The starting design is a 92-residue minibinder against a TIGR04076 family protein from the Terrabacteria group, or possibly one domain of it.

Target: MSDRSANDETELYDLRIVVDRIEGRSVCGLAVGDYFEVTESSRLRMPEGKHFCMYALAAVLPLLPAKQRRLPAGDWLEIDTEVACPDPEERLIMRIERRGMSTMRTSDLT

Starting design: GKYYVRVLILKPDGTMEELKREEVEVDLRLLSESRRYSIFTVTVILIKDFRPIQVIVVIKKDKINYVGPAPASFSRNKKGQLELRLIFVVLN

Backbone model:
């Protein structure tokens, strides 16, 4: 039996959102390579003892539900990975990485 | 460079759908500009009654996506259509 998910199962990417570059003045204490992850649909995870900028987080969160799902090839949401922090003085760019898949029950996502 | 404005809705089932050109009206207006960044107002009108949980507006320039804040509420115009006005800061 090689069929994938049943009708009540959904496969979602686990995501890592990493600071790709900072080309201005850092004011929120982030460094290149700092990251947070979203796993198992909605679990926001951070390395122990680390922080992430609240404003950078807010800027990227709205796209994550789409990035968690496989989309048609050529869709800009499949292709694009870079998101800017709202603070223009930092010129901080984040990159959304897909890490692996979690299989979730569809009823648990709605 | 060129600016691309995209409008997505979050549906109740947790999926996002990008709205087609005929489904939205978008007005991108430059408010101010410096050597380091530009400030835009984006006005978005949803032509159909989509009843979204969330509306996400994105400006793309030079492969970088600028995601607008999620509005706490929507206003409706004289035709009853949802209307949003957002401010974006885009790096130069």
């Amino acid at each position: 039996m090689s069929d994938r998910s049943a009708n009540d199962e959904t496969e979602l990417y686990d995501l890592r959102i990493v600071v790709d570059r900072i080309e201005g003045r850092s004011v929120c204490g982030l460094a290149v390579g700092d990251y947070f992850e979203v796993t198992e649909s909605s679990r926001l995870r951070m390395p122990e003892g680390k922080h992430f900028c609240m404003y950078a987080l807010a800027a990227v969160l709205p796209l994550l539900p789409a990035k968690q799902r496989r989309l048609p090839a050529g869709d800009w949401l499949e292709i694009d990975t870079e998101v800017a922090c709202p603070d223009p003085e930092e010129r901080l760019i984040m990159r959304i990485e897909r890490r692996g898949m979690s299989t979730m029950r569809t009823s648990d996502l709605t | 460079g060129k600016y691309y404005v995209r409008v997505l809705i979050l549906k109740p089932d947790g999926t996002m759908e990008e709205l087609k050109r005929e489904e939205v009206e978008v007005d991108l207006r430059l408010l101010s500009e410096s050597r380091r960044y530009s400030i835009f107002t984006v006005t978005v009108i949803l032509i159909k009654d989509f009843r979204p949980i969330q509306v996400i507006v994105v400006i793309k320039k030079d492969k970088i996506n600028y995601v607008g804040p999620a509005p706490a509420s929507f206003s409706r115009n004289k035709k009853g259509q949802l209307e949003l006005r957002l401010i974006f800061v885009v790096l130069n």

Every structure here is computed, and every binding outcome is inferred from those structures without measurement.

The binder's sixth strand pairs, through the backbone of Asn65, with the target's strand at Glu82 and Ala84. Neighbouring binder side chains cover the target's helical Pro62, Leu63, Trp76 and Leu77, while binder Arg36, Tyr37 and Leu91 meet the target loop from Pro88 to Arg91. Each step changes the reference, the best binder so far.

The first step puts asparagine in place of Arg6, aspartate in place of Leu8 and lysine in place of Arg36. Arg6 and Leu8 rest on the target's Trp76, Leu8 also on Leu77, and Arg36 forms a salt bridge with its Glu89. Predicted binding goes down sharply. Lys36 keeps the bridge, but Asp8 gives up the target's Leu77 and sits near its Asp75. Swapping a hydrophobic contact for charge repulsion is a plausible cause, though it is not isolated.

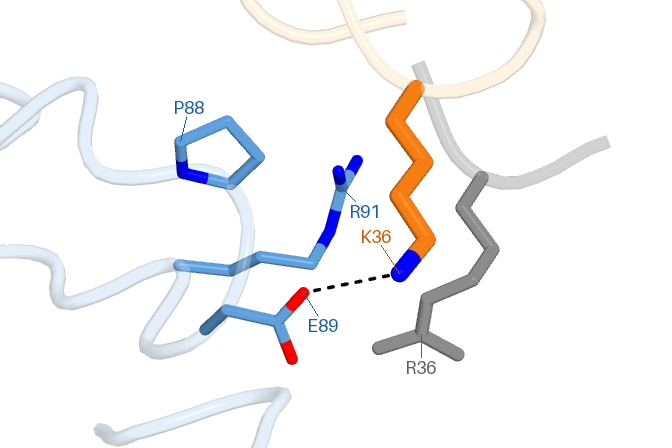
Lysine in place of Arg36 near target Glu89 and Arg91, with the old side chain gray, the new one orange and target residues blue. These views use one predicted model apiece and draw its polar contacts as dashes; a bond that most other predictions lack is treated as absent in the text.

Next come valine in place of Ile56, which touches the target's Pro62, and valine in place of Asn65, which hydrogen-bonds to its Asp80 and Glu82. The variant shows greatly reduced predicted binding. It has no reliable placement on the target, and either change could be responsible.

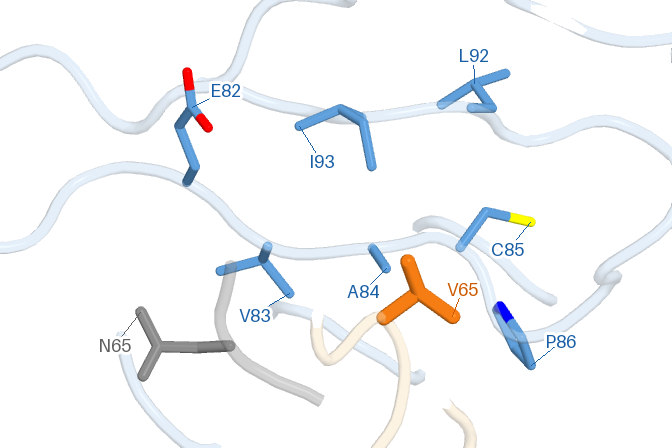
Valine in place of Asn65, overlaid on the reference pose beside target Glu82, Val83 and Ala84.

Tyrosine goes in place of Leu91, which lies against the target's Pro88 and Arg91. The predicted call is no difference. The ring reaches the target's Ala84 and Ile93 and hydrogen-bonds to the backbone of Cys85 and Leu92. It leaves Pro88, however, which may offset those gains.

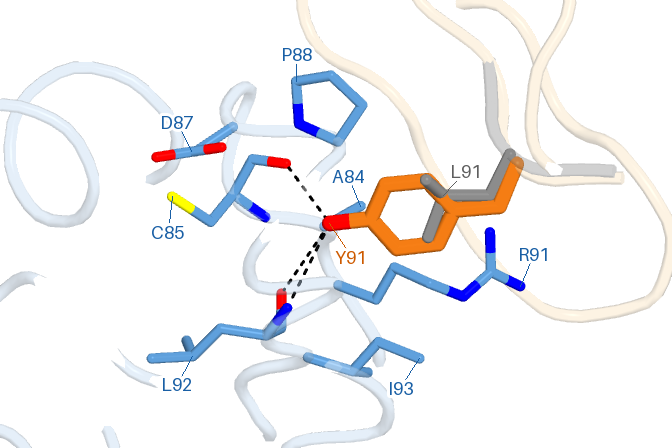
Tyrosine in place of Leu91 among target Ala84, Cys85, Arg91 and Leu92.

The next step has leucine in place of Arg6, tryptophan in place of Gly14 and tyrosine in place of Ile64. The originals respectively touch the target's Trp76, graze its Arg69, and nestle against its Ala84 and Ile93. Computed binding falls steeply, with no dependable pose. Crowding by either new ring is one possibility.

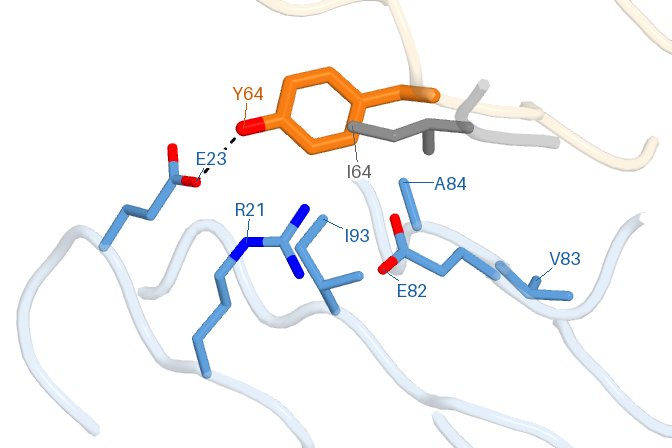
Tyrosine in place of Ile64 near target Ala84 and Ile93.

Tyrosine in place of Leu8 comes with asparagine in place of Asp13 and leucine in place of Val67. Leu8 covers the target's Trp76 and Leu77, Asp13 brushes its Thr110, and Val67 sits on its Pro62 and Leu63. This variant shows reduced binding in the model. Tyr8 keeps its partners, but Leu67 loses the target's Leu63 and binder Arg36 loses its salt bridge. Leucine's shape may fit less well, though the changes cannot be separated.

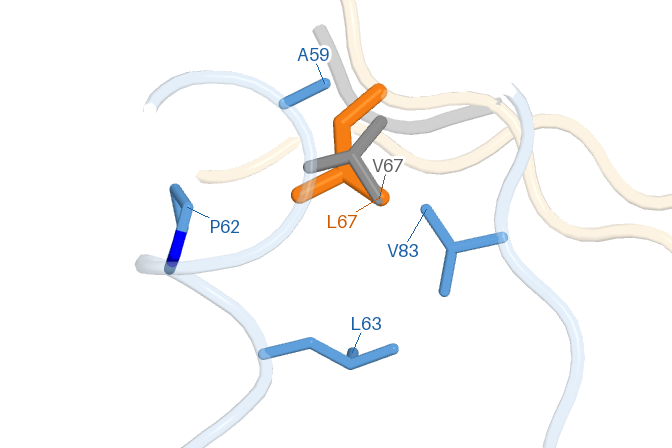
Leucine in place of Val67 beside target Pro62 and Leu63.

Isoleucine goes in place of Val58, which touches the target's Trp76, and leucine in place of Tyr66, which covers its Ala84. The predicted call is much worse. No convincing complex forms, although both replacements are hydrophobic, so shape may matter at one or both sites.

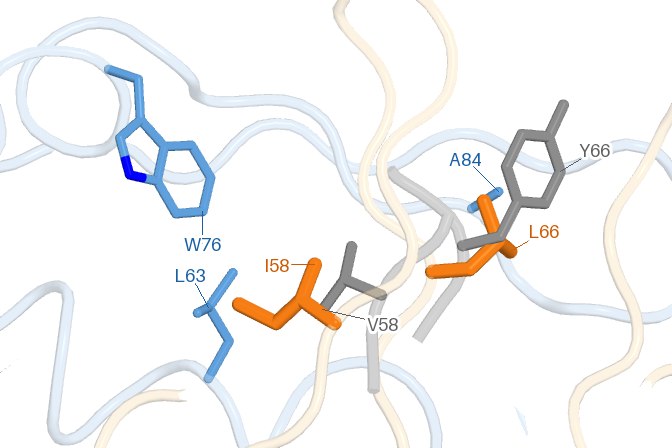
Isoleucine in place of Val58 and leucine in place of Tyr66, with target Leu63, Trp76 and Ala84.

Glutamate in place of Asp13 lengthens a loop side chain that only skims the target's Thr110. Predicted binding stays put. Glu13 finds no lasting partner, suggesting a peripheral position.

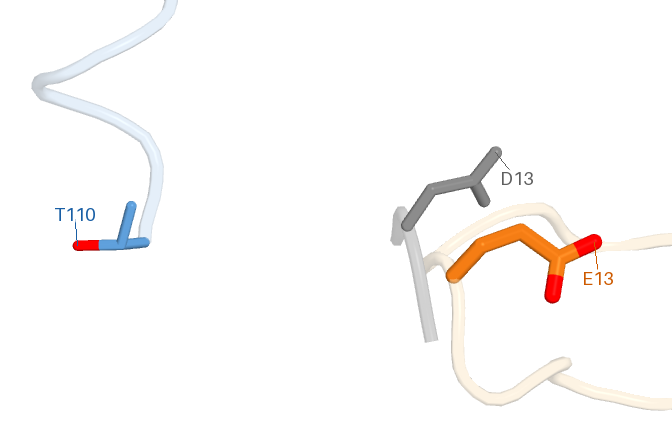
Glutamate in place of Asp13 near target Thr110.

Arginine in place of Tyr66 alters the residue over the target's Ala84. The variant shows far weaker predicted binding and no trustworthy pose. This change is made alone, and with the earlier leucine result it suggests that the aromatic ring matters, whether for covering the target or for supporting the binder's own sheet.

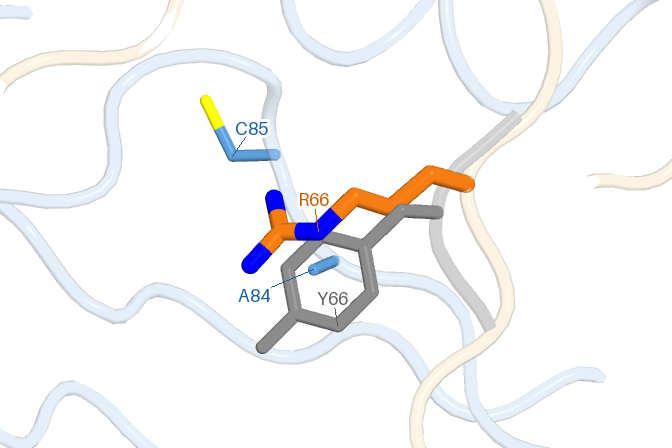
Arginine in place of Tyr66 beside target Ala84 and Cys85.

Leucine in place of Val67, over the target's Pro62 and Leu63, is now paired with glutamate in place of Leu91, by its Pro88 and Arg91. The computed call is much worse, and the binder's position becomes uncertain. Leu67 is suspect again, but Glu91 also puts an acid near the target's Asp87 and Glu89.

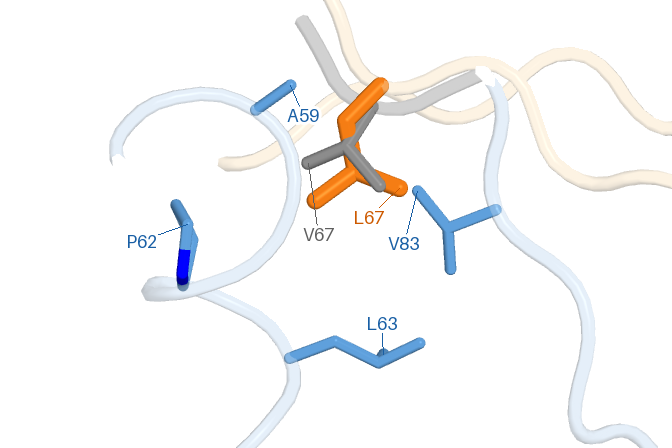
Leucine in place of Val67, with target Ala59, Pro62, Leu63 and Val83.

Lysine in place of Arg36 joins arginine in place of Lys60. The originals form salt bridges with the target's Glu89 and Asp80, respectively. Modelled binding holds level. Arg60 keeps its bridge, while Lys36 loses its own but retains a backbone hydrogen bond to the target's Arg91. The Glu89 bridge therefore looks dispensable.

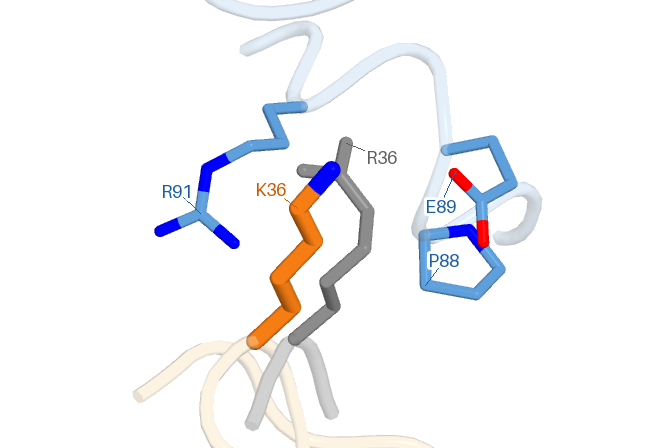
Lysine in place of Arg36, with target Pro88, Glu89 and Arg91.

Aspartate goes in place of Met16, which leans on the target's Pro65 and Ala66. The variant shows unchanged predicted binding. Asp16 still touches the target's Ala66 and hydrogen-bonds to its backbone, so this site apparently tolerates a polar residue.

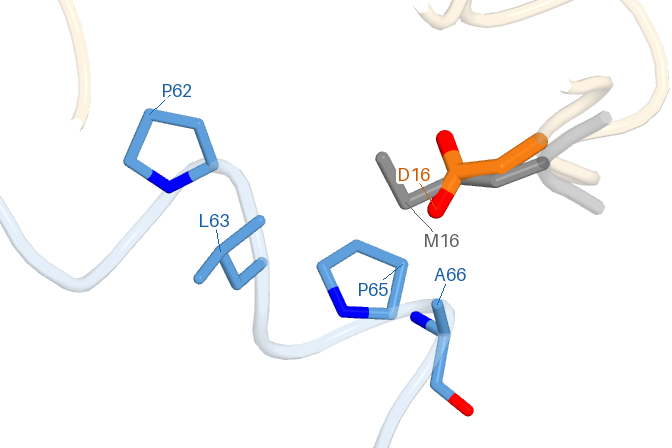
Aspartate in place of Met16 near target Pro65 and Ala66.

Valine in place of Ile64 trims the side chain against the target's Ala84 and Ile93. The predicted call is better, and this becomes the reference. Val64 has the same partners, so the contacts do not explain the gain. A smaller residue may let the paired strands settle more easily.

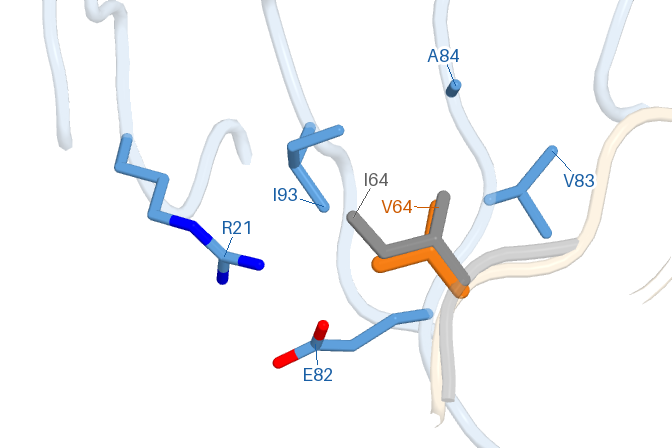
Valine in place of Ile64 against target Ala84 and Ile93.

Arginine goes in place of Lys63, at the fringe of the target's Glu82, with leucine in place of Tyr66, over its Ala84. Predicted binding drops heavily, and no reliable pose remains. Arg63 is not tested alone, but the result fits the other losses of Tyr66.

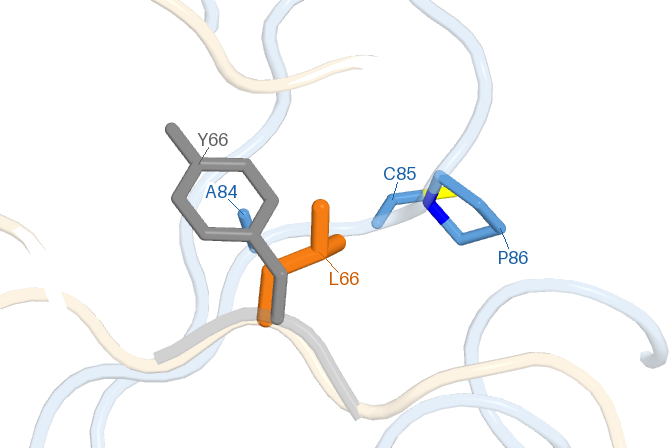
Leucine in place of Tyr66 near target Ala84, Cys85 and Pro86.

Asparagine goes in place of Ile56, which rests on the target's Pro62. This variant shows greatly reduced computed binding. Asn56 still reaches that proline, but a polar amide is probably a poor substitute for isoleucine's hydrocarbon bulk against a nonpolar ring.

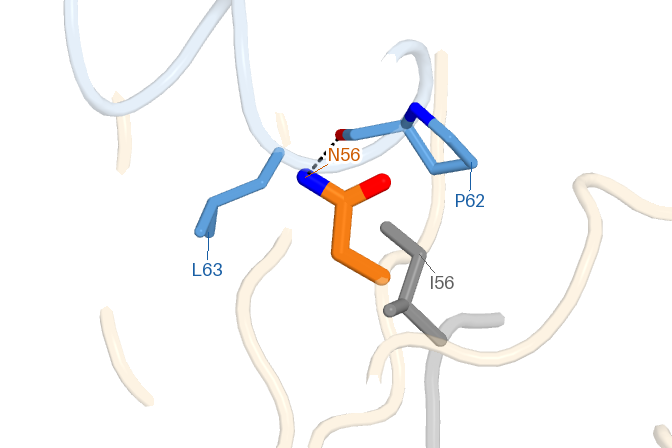
Asparagine in place of Ile56 beside target Pro62 and Leu63.

Valine in place of Arg6 and valine in place of Gln54 accompany isoleucine in place of Val58. Arg6 and Val58 touch the target's Trp76, while Gln54 has no regular partner. The predicted call is much worse, without a credible pose. Disturbed packing around that tryptophan is a reasonable guess, but no single change can be blamed.

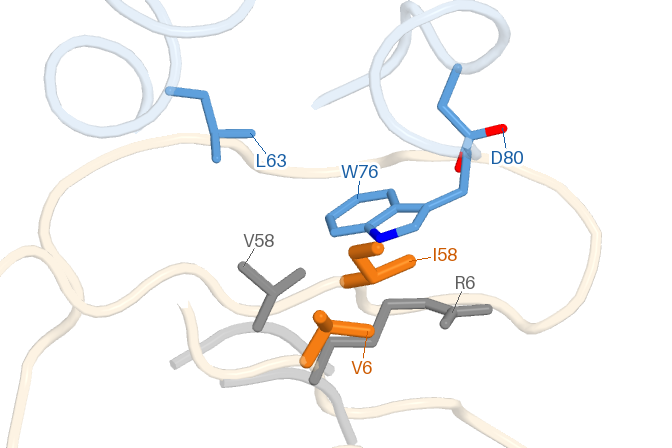
Valine in place of Arg6 and isoleucine in place of Val58, overlaid on the reference pose near target Trp76.

The next step combines threonine in place of Met16, leucine in place of Asn65 and tyrosine in place of Leu91. The originals meet, in order, the target's Ala66, its Asp80 and Glu82, and its Pro88 and Arg91. Predicted binding goes up, and all three changes enter the reference. Leu65 keeps the strand pairing and trades side-chain hydrogen bonds for contact with the target's Trp76, Asp80 and Val83. Thr16 stays on the target's Ala66, and Tyr91 bonds to its backbone at Cys85, Asp87 and Leu92. Hydrophobic packing by Leu65, which reaches farther than the valine tried earlier, may help, but the credit belongs to the set.

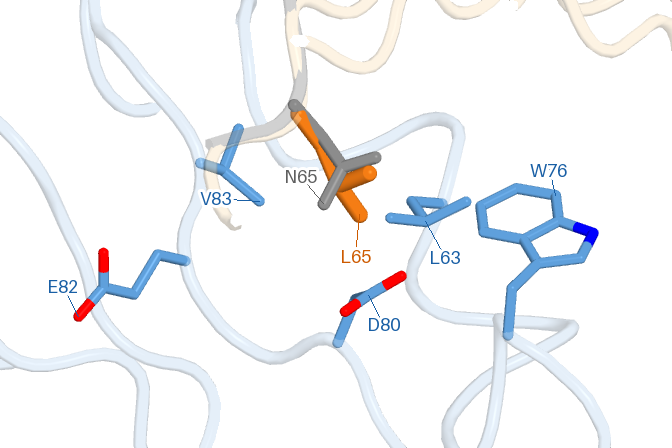
Leucine in place of Asn65 among target Trp76, Asp80 and Val83.

Arginine in place of Lys63, which skirts the target's Asp80 and Glu82, now comes with valine in place of Tyr91, the ring bonded to the target's backbone. The variant shows much poorer predicted binding. Arg63 remains marginal, while Val91 loses those hydrogen bonds and the target's Ala84 and Ile93. Since leucine matched tyrosine earlier, lost bulk may matter more than lost bonds.

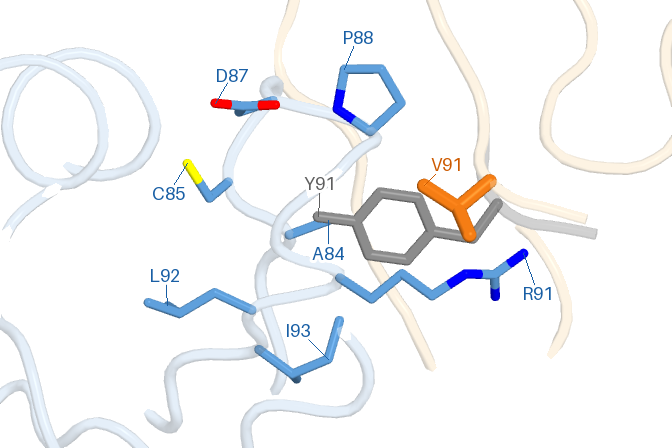
Valine in place of Tyr91 near target Ala84, Pro88, Arg91 and Ile93.

Proline goes in place of Glu18, which hydrogen-bonds to the target's Trp76 but lies near its Asp75, and serine in place of Pro69, which has no consistent contact. The computed call is better, and both changes are carried forward. Pro18 settles against the target's Leu71 and Leu77, and Ser69 meets its Pro62. Binder Arg6 gains a salt bridge to the target's Asp75, and binder Tyr4 reaches the Trp76 that Leu8 leaves. Relieved repulsion and new nonpolar contact could explain the gain, though neither change is isolated.

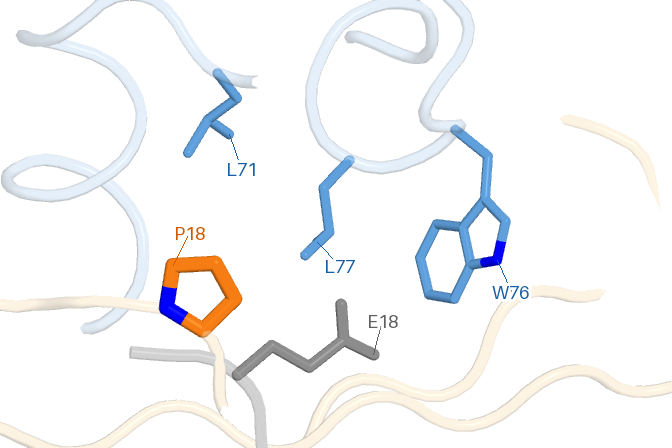
Proline in place of Glu18 beside target Leu71, Trp76 and Leu77.

Isoleucine goes in place of Val67, over the target's Pro62 and Leu63. Predicted binding stays about the same, so valine remains. Ile67 keeps both partners and adds the target's Val83. Unlike leucine, it shares valine's branching near the backbone, which may preserve the fit.

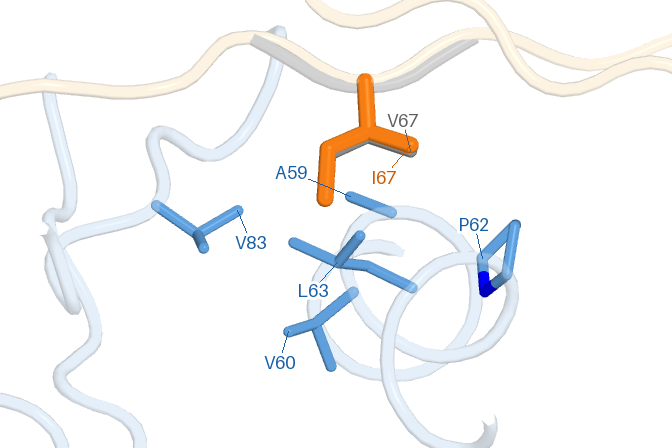
Isoleucine in place of Val67 among target Pro62, Leu63 and Val83.

The best design carries Thr16, Pro18, Val64, Leu65, Ser69 and Tyr91. It is predicted to bind far better than the start, with a confidently modelled interface.

Final design: GKYYVRVLILKPDGTTEPLKREEVEVDLRLLSESRRYSIFTVTVILIKDFRPIQVIVVIKKDKVLYVGSAPASFSRNKKGQLELRLIFVVYN

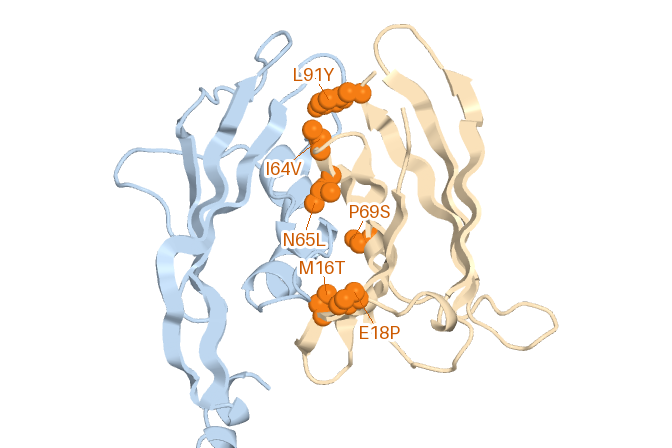
The final complex, with the target pale blue, the binder pale orange and side chains that differ from the start as orange spheres.

The predictions favor a binder strand paired with the target's Glu82 and Ala84 and lined with closely fitted side chains: a small valine at 64, leucine at 65, tyrosine at 66, and valine or isoleucine at 67. Binder Ile56 supplies hydrophobic cover for the target's Pro62, and a large uncharged residue at binder position 91 suits the target loop around Arg91. Near the target's Trp76, the favored arrangement has binder Val58, a nonpolar residue at 18, and positive charges at 6 and 60 facing the target's Asp75 and Asp80. Binder positions 13 and 16 appear tolerant.

The clearest things to avoid, on these predictions, are arginine at binder position 66 and asparagine at 56. With less certainty, because they appear only in combinations, the predictions also disfavor aspartate at 8, isoleucine at 58, tyrosine at 64, leucine at 66 or 67, and valine or glutamate at 91.